User: The target is a lipoyl-binding domain-containing protein from a Candidatus Acetothermia bacterium.

Target sequence: MSEENDKYLHLPDLGEVDEVTIVEWLKGEGESFAVGDDLVEVETEKTTFIVDAPAAGRIERILRRAGEKACTGDRLAELTSQL

Starting antibody Fv, numbered sequentially along each chain: VH: EVQLQESGPSLVKPSQTLSLTCSVTGDSVAKHSWSWIRKFPGNKLEYMGYIRVDGSTGYHPSLKSRISITRDTSKNQYYLQLNSVTTEDTATYYCARRPYDYWGQGTSVTVSS VL: DIVLTQSPATLSVTPGDSVSLSCRASQSIGGFLHWYQQKSHESPRLLIKYASTLLSGIPSRFSGSGSGTDFTLSINSVETEDFGMYFCQQALSAPITFGGGTKLEIK

The predicted pose of the binder on its target:
């Protein structure tokens, strides 16, 4: 479980909506990020949300690209942790 | 333009609960992660904690037993509650958007009998 | 927790002097260090992210260097508007921590 969370960025539970569309990645593949950095913008029918970094790391691979859909808990990107 | 404004009491007695409000304009509290940071006399900064878009929170380990950060997205506000304060909690309290690109002006809080 | 030690605690200088402010981390934080300025009666202002990347709108007399445990903020030819507090902040791991600050004051 913690190994999964260390390797992947997951779509968080945004409440009443279960599915989002990826709008834009704010960090690209190979790019490093600090704790709390904005990683990806997602949208529901009504508004957008910014998913941020829970820990410092690097984007190894984007698994859901702009325009693709994702559900709560889905893997959005593969990460390398800097911890 | 994103603006944050802290509000709450400037004087709190020891053992009481400190409650502060951050009012946000120009952005939605629901869309981002938001934090509380304080500056002690002597200019030392302490990161206190945050609330994320899913409502989950993270707190500084030294505060975890007495801190609560909550939000009301319908009022576009988020809140700090710090229980059982002592004179060592005297500080200027700031609200800030993660990753710390927008800060409030700060509100000075004195804990004194 | 990662401890950041800033030195000196106070720098007294005349406008036009060049200065360097030190921040040392208790363990390697790679390049995950940010610098803030806080003037009297103002909120902190992010100057430099990732040790050396100057934010848009920050004067070019500011620069940052370092990696691992030792970091430096440099100000070439201090101007009167530069006086105030300077803080470093590590962004590698939670909890996010700040250095104790360096006060830059007029001599």
């Amino acid at each position: 479980m913690s190994e999964e969370n260390d390797k992947y960025l997951h779509l968080p539970d945004l409440g009443e909506v279960d599915e989002v569309t990826i709008v834009e990645w704010l960090k690209g593949e190979g790019e490093s990020f600090a704790v709390g950095d904005d990683l990806v913008e997602v949208e529901t029918e009504k508004t957008t949300f910014i998913v941020d970094a829970p820990a410092a790391g690097r984007i190894e691979r984007i698994l859901r690209r702009a325009g693709e859909k994702a559900c709560t808990g889905d893997r959005l990107a593969e990460l390398t942790s800097q911890l | 333009e994103v603006q944050l404004q802290e509000s709450g009491p400037s004087l709190v007695k020891p053992s009481q609960t400190l409650s502060l409000t951050c009012s946000v304009t120009g952005d939605s509290v629901a869309k981002h992660s938001w934090s509380w940071i304080r500056k002690f006399p002597g200019n030392k900064l302490e990161y206190m904690g945050y609330i994320r878009v899913d409502g989950s929170t993270g707190y500084h380990p030294s505060l975890k037993s007495r801190i609560s950060i909550t939000r009301d997205t319908s009022k576009n506000q988020y809140y700090l509650q710090l229980n059982s304060v002592t004179t060592e909690d005297t500080a200027t309290y700031y609200c800030a958007r993660r990753p710390y690109d927008y800060w409030g002006q700060g509100t000075s809080v004195t804990v004194s009998s | 927790d990662i401890v950041l030690t800033q030195s000196p605690a106070t720098l007294s200088v005349t406008p036009g002097d060049s200065v360097s402010l030190s921040c040392r981390a208790s363990q390697s934080i790679g390049g995950f260090l940010h610098w803030y300025q806080q003037k009297s009666h103002e909120s902190p202002r992010l100057l430099i992210k990732y040790a050396s990347t100057l934010l848009s709108g920050i004067p070019s007399r500011f620069s940052g260097s370092g990696s691992g445990t030792d970091f430096t903020l440099s100000i070439n030819s201090v101007e009167t508007e530069d006086f105030g507090m300077y803080f470093c902040q590590q962004a590698l791991s939670a909890p996010i921590t700040f250095g104790g600050g360096t006060k830059l004051e007029i001599k």

Advisor: None of these binders has been made or tested; all structures and binding effects are predictions.

User: Is the variant with heavy R52F and D54S predicted to improve on the start?

Advisor: No, it is a large step backward. Heavy R52 starts with a salt bridge to target D52 and a hydrogen bond to its backbone, while heavy D54 rests against target P12. The variant cannot be placed reliably, so its contacts are unknown. The start remains the current lead.

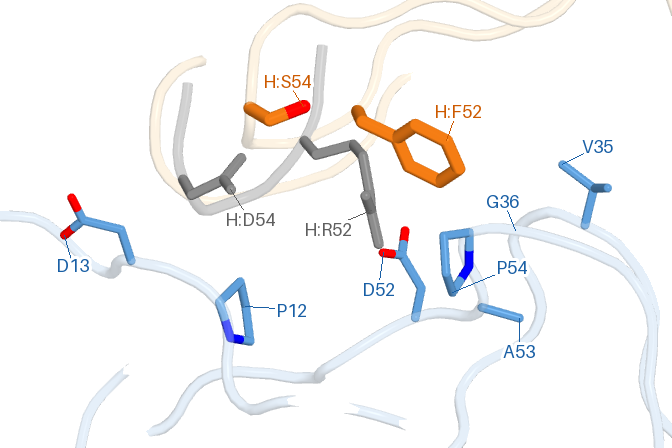
Heavy R52F and D54S near target P12, D52 and P54, with old side chains gray, new ones orange and target residues blue. In every panel, a dashed line is a polar contact in that particular model; the text follows the consensus of the predictions, so the two can differ.

User: Will the target be bound less tightly after heavy K31R and light A94L?

Advisor: No, more tightly, by prediction. Heavy R31 keeps the lysine's contacts with target T48 and I50, and its guanidinium group offers more hydrogen-bond donors. It gains a salt bridge to target E41 and hydrogen bonds to T48. Light L94 reaches hydrophobic target V35, where alanine has no steady contact. Either replacement could be responsible, and both enter the current lead.

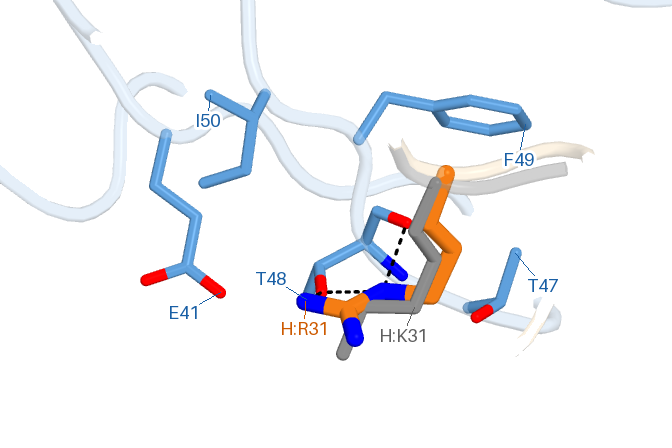
Heavy K31R near target E41, T48 and I50.

User: Would heavy R52F with light L92F make the binder better?

Advisor: Probably not; it looks far worse. Heavy F52 trades the bonds to target D52 for packing against P54. Light L92 rests on target L83, which the bulkier phenylalanine only grazes.

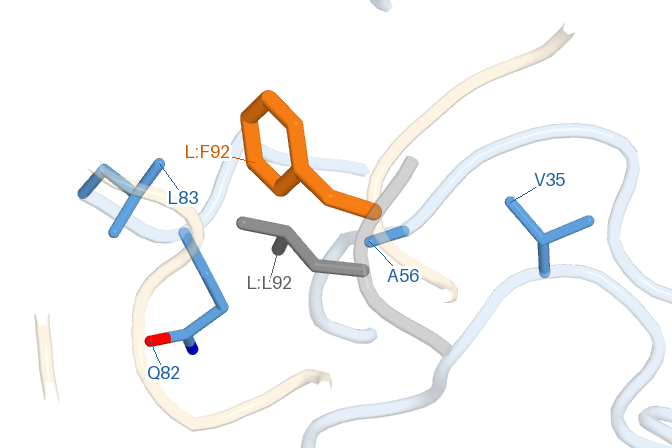
Light L92F near target V35, A56 and L83.

User: Are heavy S33G and D54S predicted to improve on the current lead?

Advisor: No, they are a major setback. They remove a hydroxyl bonded to target D52 and change the side chain lying against target P12. No dependable structure shows what takes their place.

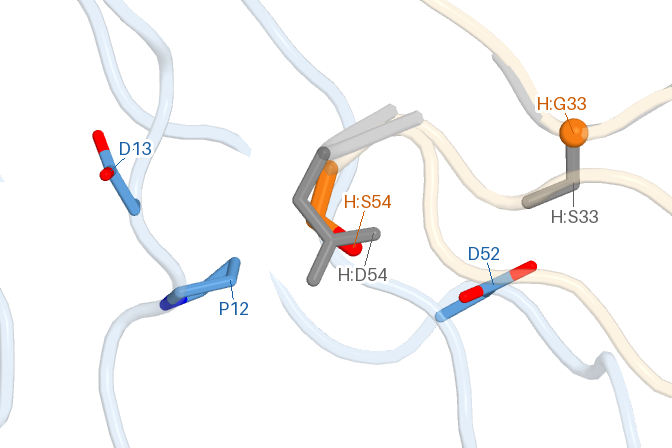
Heavy S33G and D54S near target P12, D13 and D52.

User: Will binding weaken with heavy R31H, heavy P99S and light Y50W?

Advisor: Yes, it is predicted to weaken greatly. Histidine is shorter than arginine and mostly neutral, so a poorer partner for target E41, and tryptophan lacks the hydroxyl of light Y50, which bonds to target K27 and D37. These are only possible causes, as the variant's placement is uncertain.

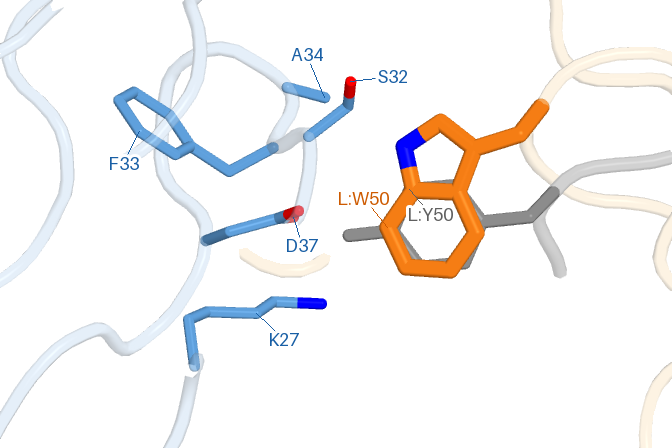
Light Y50W near target K27, A34 and D37.

User: Would light F32Y and L92F help?

Advisor: Probably not; the variant looks much worse. Light Y32 keeps its packing and adds a bond to the target G57 backbone, while light F92 lies against target Q82 and L83. Heavy R31 loses its bond to the target T48 backbone, but the contacts hardly explain so large a drop.

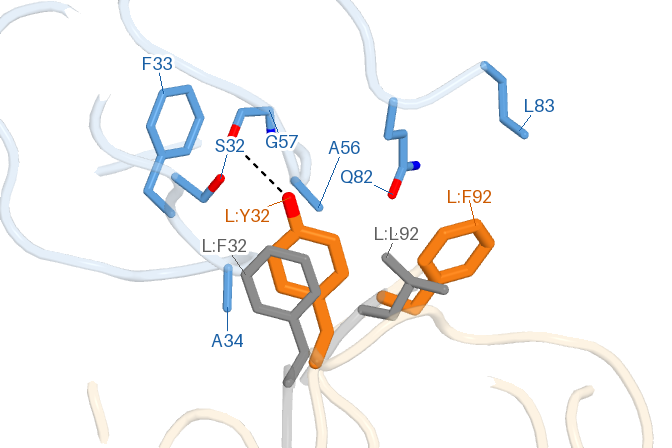
Light F32Y and L92F near target F33, G57, Q82 and L83.

User: Is an improvement predicted for heavy R98Y, heavy P99R and light L92W?

Advisor: No, a steep decline, with no trustworthy bound structure. Tyrosine cannot reproduce the salt bridge from heavy R98 to target D52, though the two other, larger side chains may also contribute.

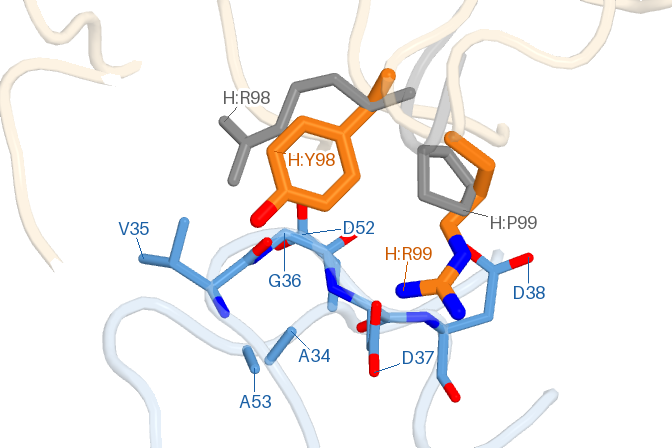
Heavy R98Y and P99R, laid onto the earlier design's pose, near target D37, D38 and D52.

User: Will the target be held less tightly after heavy A30S, R98F and P99V?

Advisor: Yes, less tightly in the model. Heavy position 30 only brushes target F49 either way. Heavy F98 and V99 settle against target G36, and light K49 pairs with target D37, but these gains apparently fail to offset the lost salt bridge to target D52.

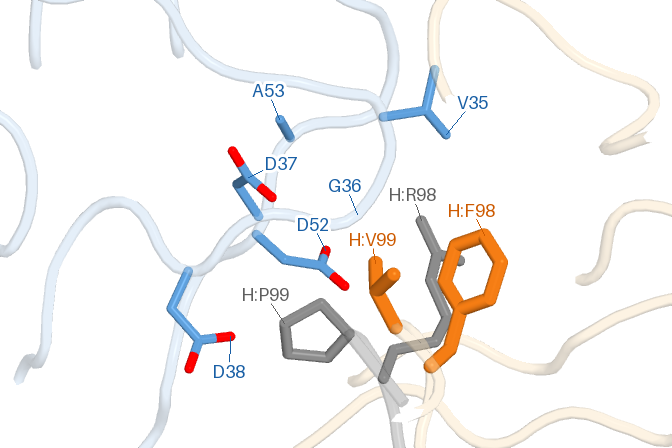
Heavy R98F and P99V near target V35, G36 and D52.

User: Would heavy D54N, heavy R98K and light Y50K make a better binder?

Advisor: Probably not; it looks far worse. Heavy K98 preserves its salt bridge to target D52, but heavy R52 loses both its bonds there. Light K50 bonds to target S32 instead of K27 and D37, and heavy N54 shifts from target P12 to D13 and L14.

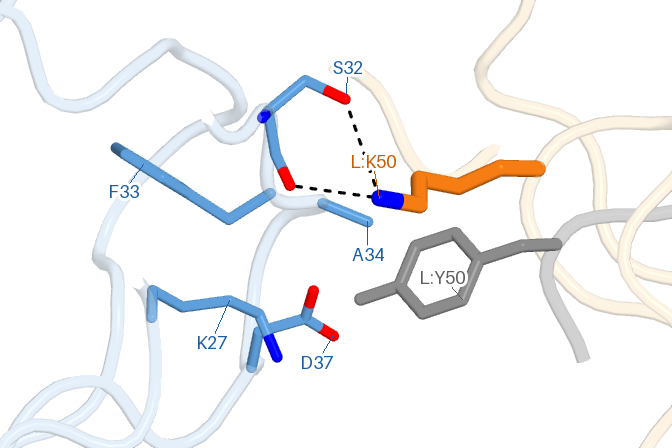
Light Y50K near target K27, S32 and D37.

User: Are heavy P99L, light Y50N and light A91H expected to beat the current lead?

Advisor: No, they are a step backward. Light H91 adds packing on target A34 and another bond to the V35 backbone. However, light N50 loses the bonds to target K27 and D37, plausibly because it is too short, and heavy L99 finds no lasting contact.

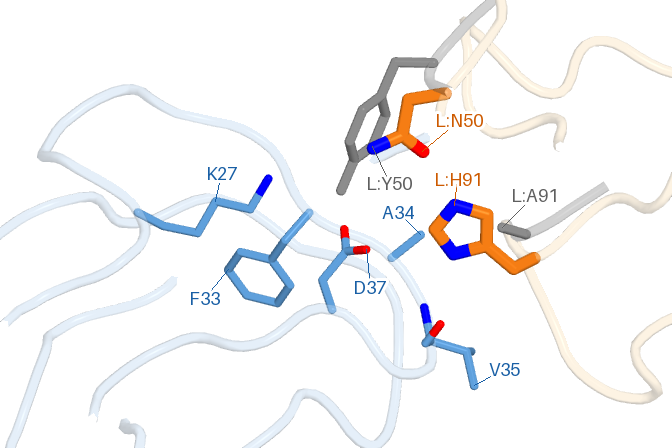
Light A91H and Y50N near target K27, A34, V35 and D37.

User: Will binding loosen with heavy S33K, R52N and R98S?

Advisor: Yes, predicted binding is much looser. Heavy K33 forms a salt bridge to target D52, but both arginine bridges disappear. Heavy N52 merely skims that aspartate, and heavy S98 bonds to the target G36 backbone instead.

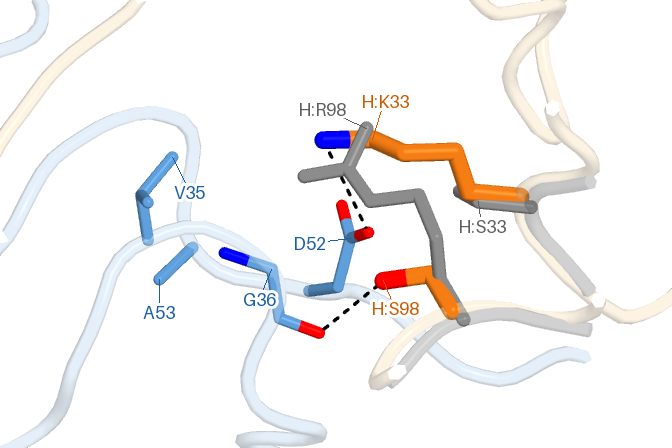
Heavy R98S and S33K near target G36 and D52.

User: Would heavy S33G, heavy R52F and light G31E make the binder better?

Advisor: Probably, yes. Target D52 loses its salt bridges but gains hydrogen bonds from the backbones of heavy G33 and V53. Heavy F52 lies against target D52 and P54, heavy V53 against target F49 and I50, and light E31 makes a new bond to target S32.

Heavy S33G and R52F each appear apart in poor variants, so glycine may make room for the ring, although no variant isolates this pairing. All three replacements join the current lead.

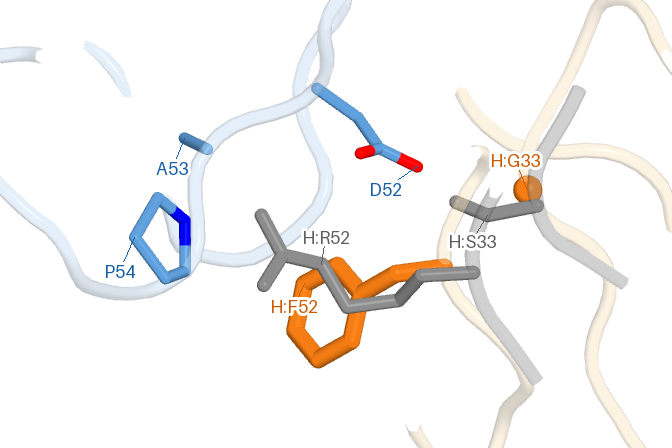
Heavy R52F and S33G near target D52, A53 and P54.

User: Are heavy D54S and R98S predicted to improve on this new lead?

Advisor: Yes, they are an improvement, and both carry forward. Heavy S54 only grazes target P12, and heavy S98 gives up the arginine's contacts with target V35 and G36. The gains lie elsewhere: heavy R97 forms a salt bridge with target D38, heavy Y50 meets target D52, and light L92 bonds backbone to backbone with target A56. With its bridge to target D52 already gone, removing heavy R98 may let the neighbors settle.

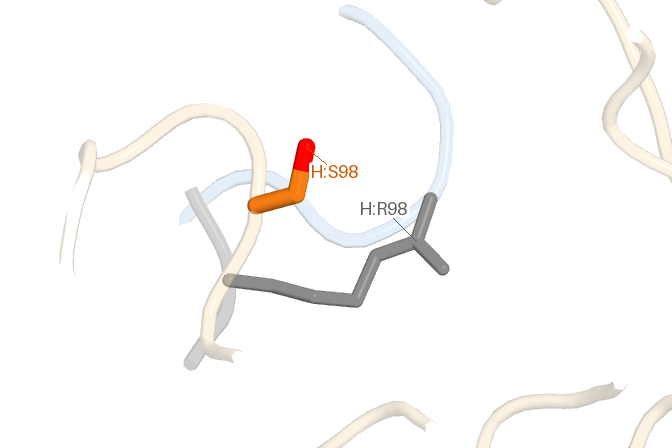
Heavy R98S, with the old binder laid onto the new pose and no target residue close enough to draw.

User: Will the target be bound less tightly after heavy V53Y and light I96V?

Advisor: Yes, far less tightly, by prediction. Heavy Y53 touches more of the target, including P12, L14 and V51, but loses the backbone bond to target D52. The shorter light V96 scarcely reaches target V35, and heavy Y50 lets go of target G36.

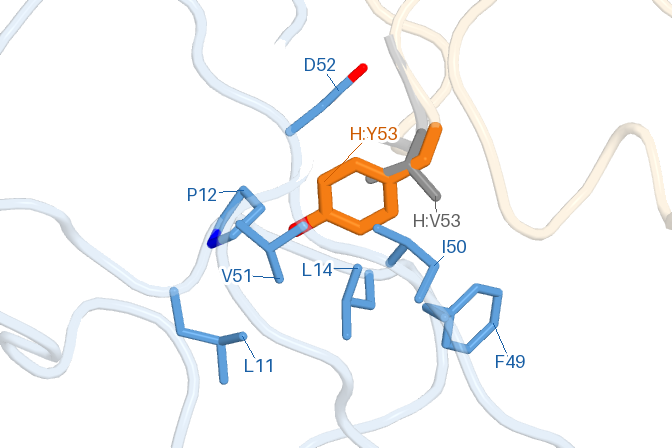
Heavy V53Y near target P12, L14, F49 and D52.

User: Would heavy S54R and light F32V help?

Advisor: Probably not; the variant looks much worse. Heavy R54 reaches target P12, but where the light F32 ring covers target S32, F33, A34, A56 and L83, valine keeps only A34. The salt bridge to target D38 and the backbone bond to A56 also vanish.

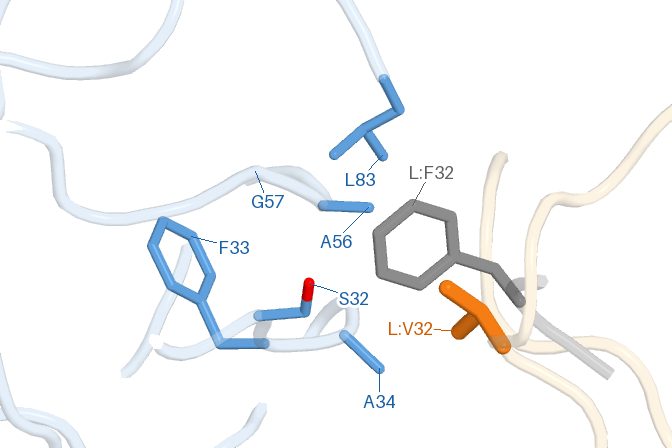
Light F32V near target F33, A34, A56 and L83.

User: Is heavy F52R with Y100L a predicted improvement?

Advisor: No, it is a large step backward. The restored arginine does not recover its salt bridge to target D52, and heavy V53 loses its bond there. Heavy Y100 lies against target D37 and D38 and bonds to the D38 backbone; leucine does neither.

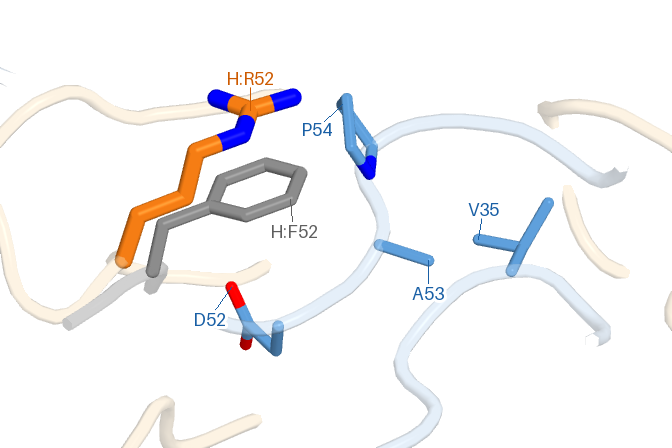
Heavy F52R near target D52 and P54.

User: Will binding weaken with heavy F52R, P99L and Y100Q?

Advisor: Yes, it is expected to weaken sharply. Heavy R52 again hardly meets target D52, and heavy Q100, though polar, keeps none of the tyrosine's contacts. Heavy L99 reaches target G36, while heavy Y50 loses its bonds to target G36 and D52.

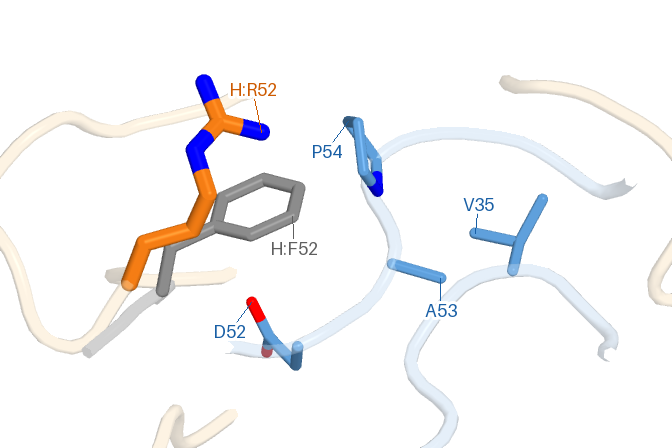
Heavy F52R near target V35, D52 and P54.

User: Would heavy V53Y, light L92V and light S93P make the binder better?

Advisor: Probably not; it looks far worse and cannot be positioned with confidence. In the current lead, the backbones of heavy V53 and light L92 bond to target D52 and A56, respectively. A bulky tyrosine might disturb the first bond, and a rigid neighboring proline the second.

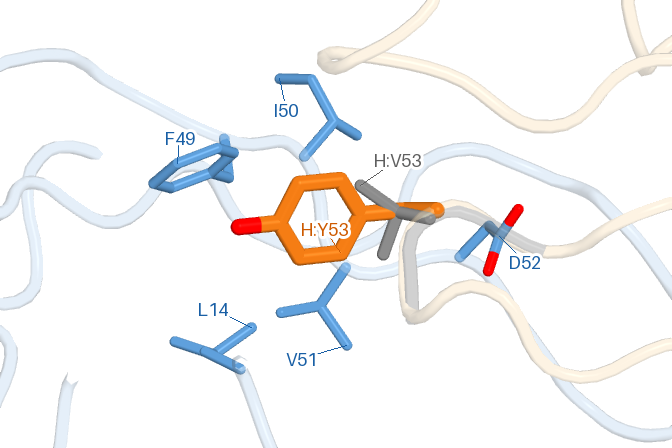
Heavy V53Y near target L14, F49 and D52.

User: Which design comes out best overall?

Advisor: The one carrying heavy K31R, S33G, R52F, D54S and R98S with light G31E and A94L. It is predicted to be far better than the start, with a confidently modelled interface.

Final sequence: VH: EVQLQESGPSLVKPSQTLSLTCSVTGDSVARHGWSWIRKFPGNKLEYMGYIFVSGSTGYHPSLKSRISITRDTSKNQYYLQLNSVTTEDTATYYCARSPYDYWGQGTSVTVSS VL: DIVLTQSPATLSVTPGDSVSLSCRASQSIGEFLHWYQQKSHESPRLLIKYASTLLSGIPSRFSGSGSGTDFTLSINSVETEDFGMYFCQQALSLPITFGGGTKLEIK

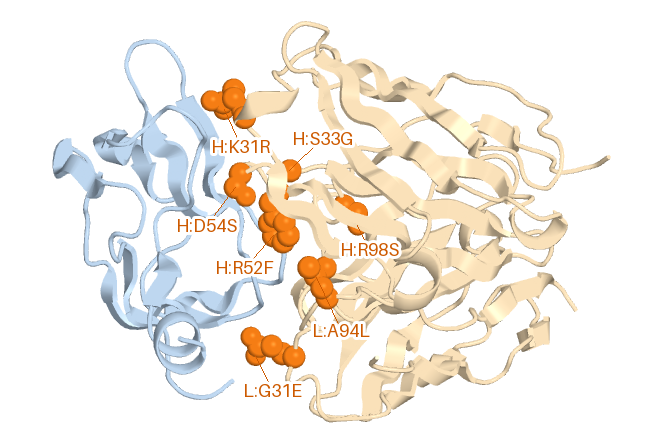
The whole final complex, with the target pale blue, the binder pale orange and side chains that differ from the start as orange spheres.

User: What does this target want from a binder?

Advisor: Along the target strand from T48 to D52, the predictions favor backbone hydrogen bonds, supported by an arginine at heavy 31 that reaches target E41. Target D52 need not have a positive partner: glycine at heavy 33, phenylalanine at heavy 52 and a compact valine at heavy 53 suit it together. In that setting, small serines fit heavy 54 and 98.

Around the target loop from A34 to D38, they favor tyrosines that both pack and hydrogen-bond at heavy 50, heavy 100 and light 50, arginine at heavy 97 for target D38, and aliphatic side chains at light 94 and 96 for target V35. Nearby, phenylalanine at light 32 supplies broad packing, and glutamate at light 31 meets target S32 and R58.

The predictions disfavor tyrosine at heavy 53, restoring heavy R52 beside the glycine, and replacing heavy P99, heavy Y100, or light F32, Y50 or L92. These changes all come with other replacements, so each is a caution rather than an isolated effect.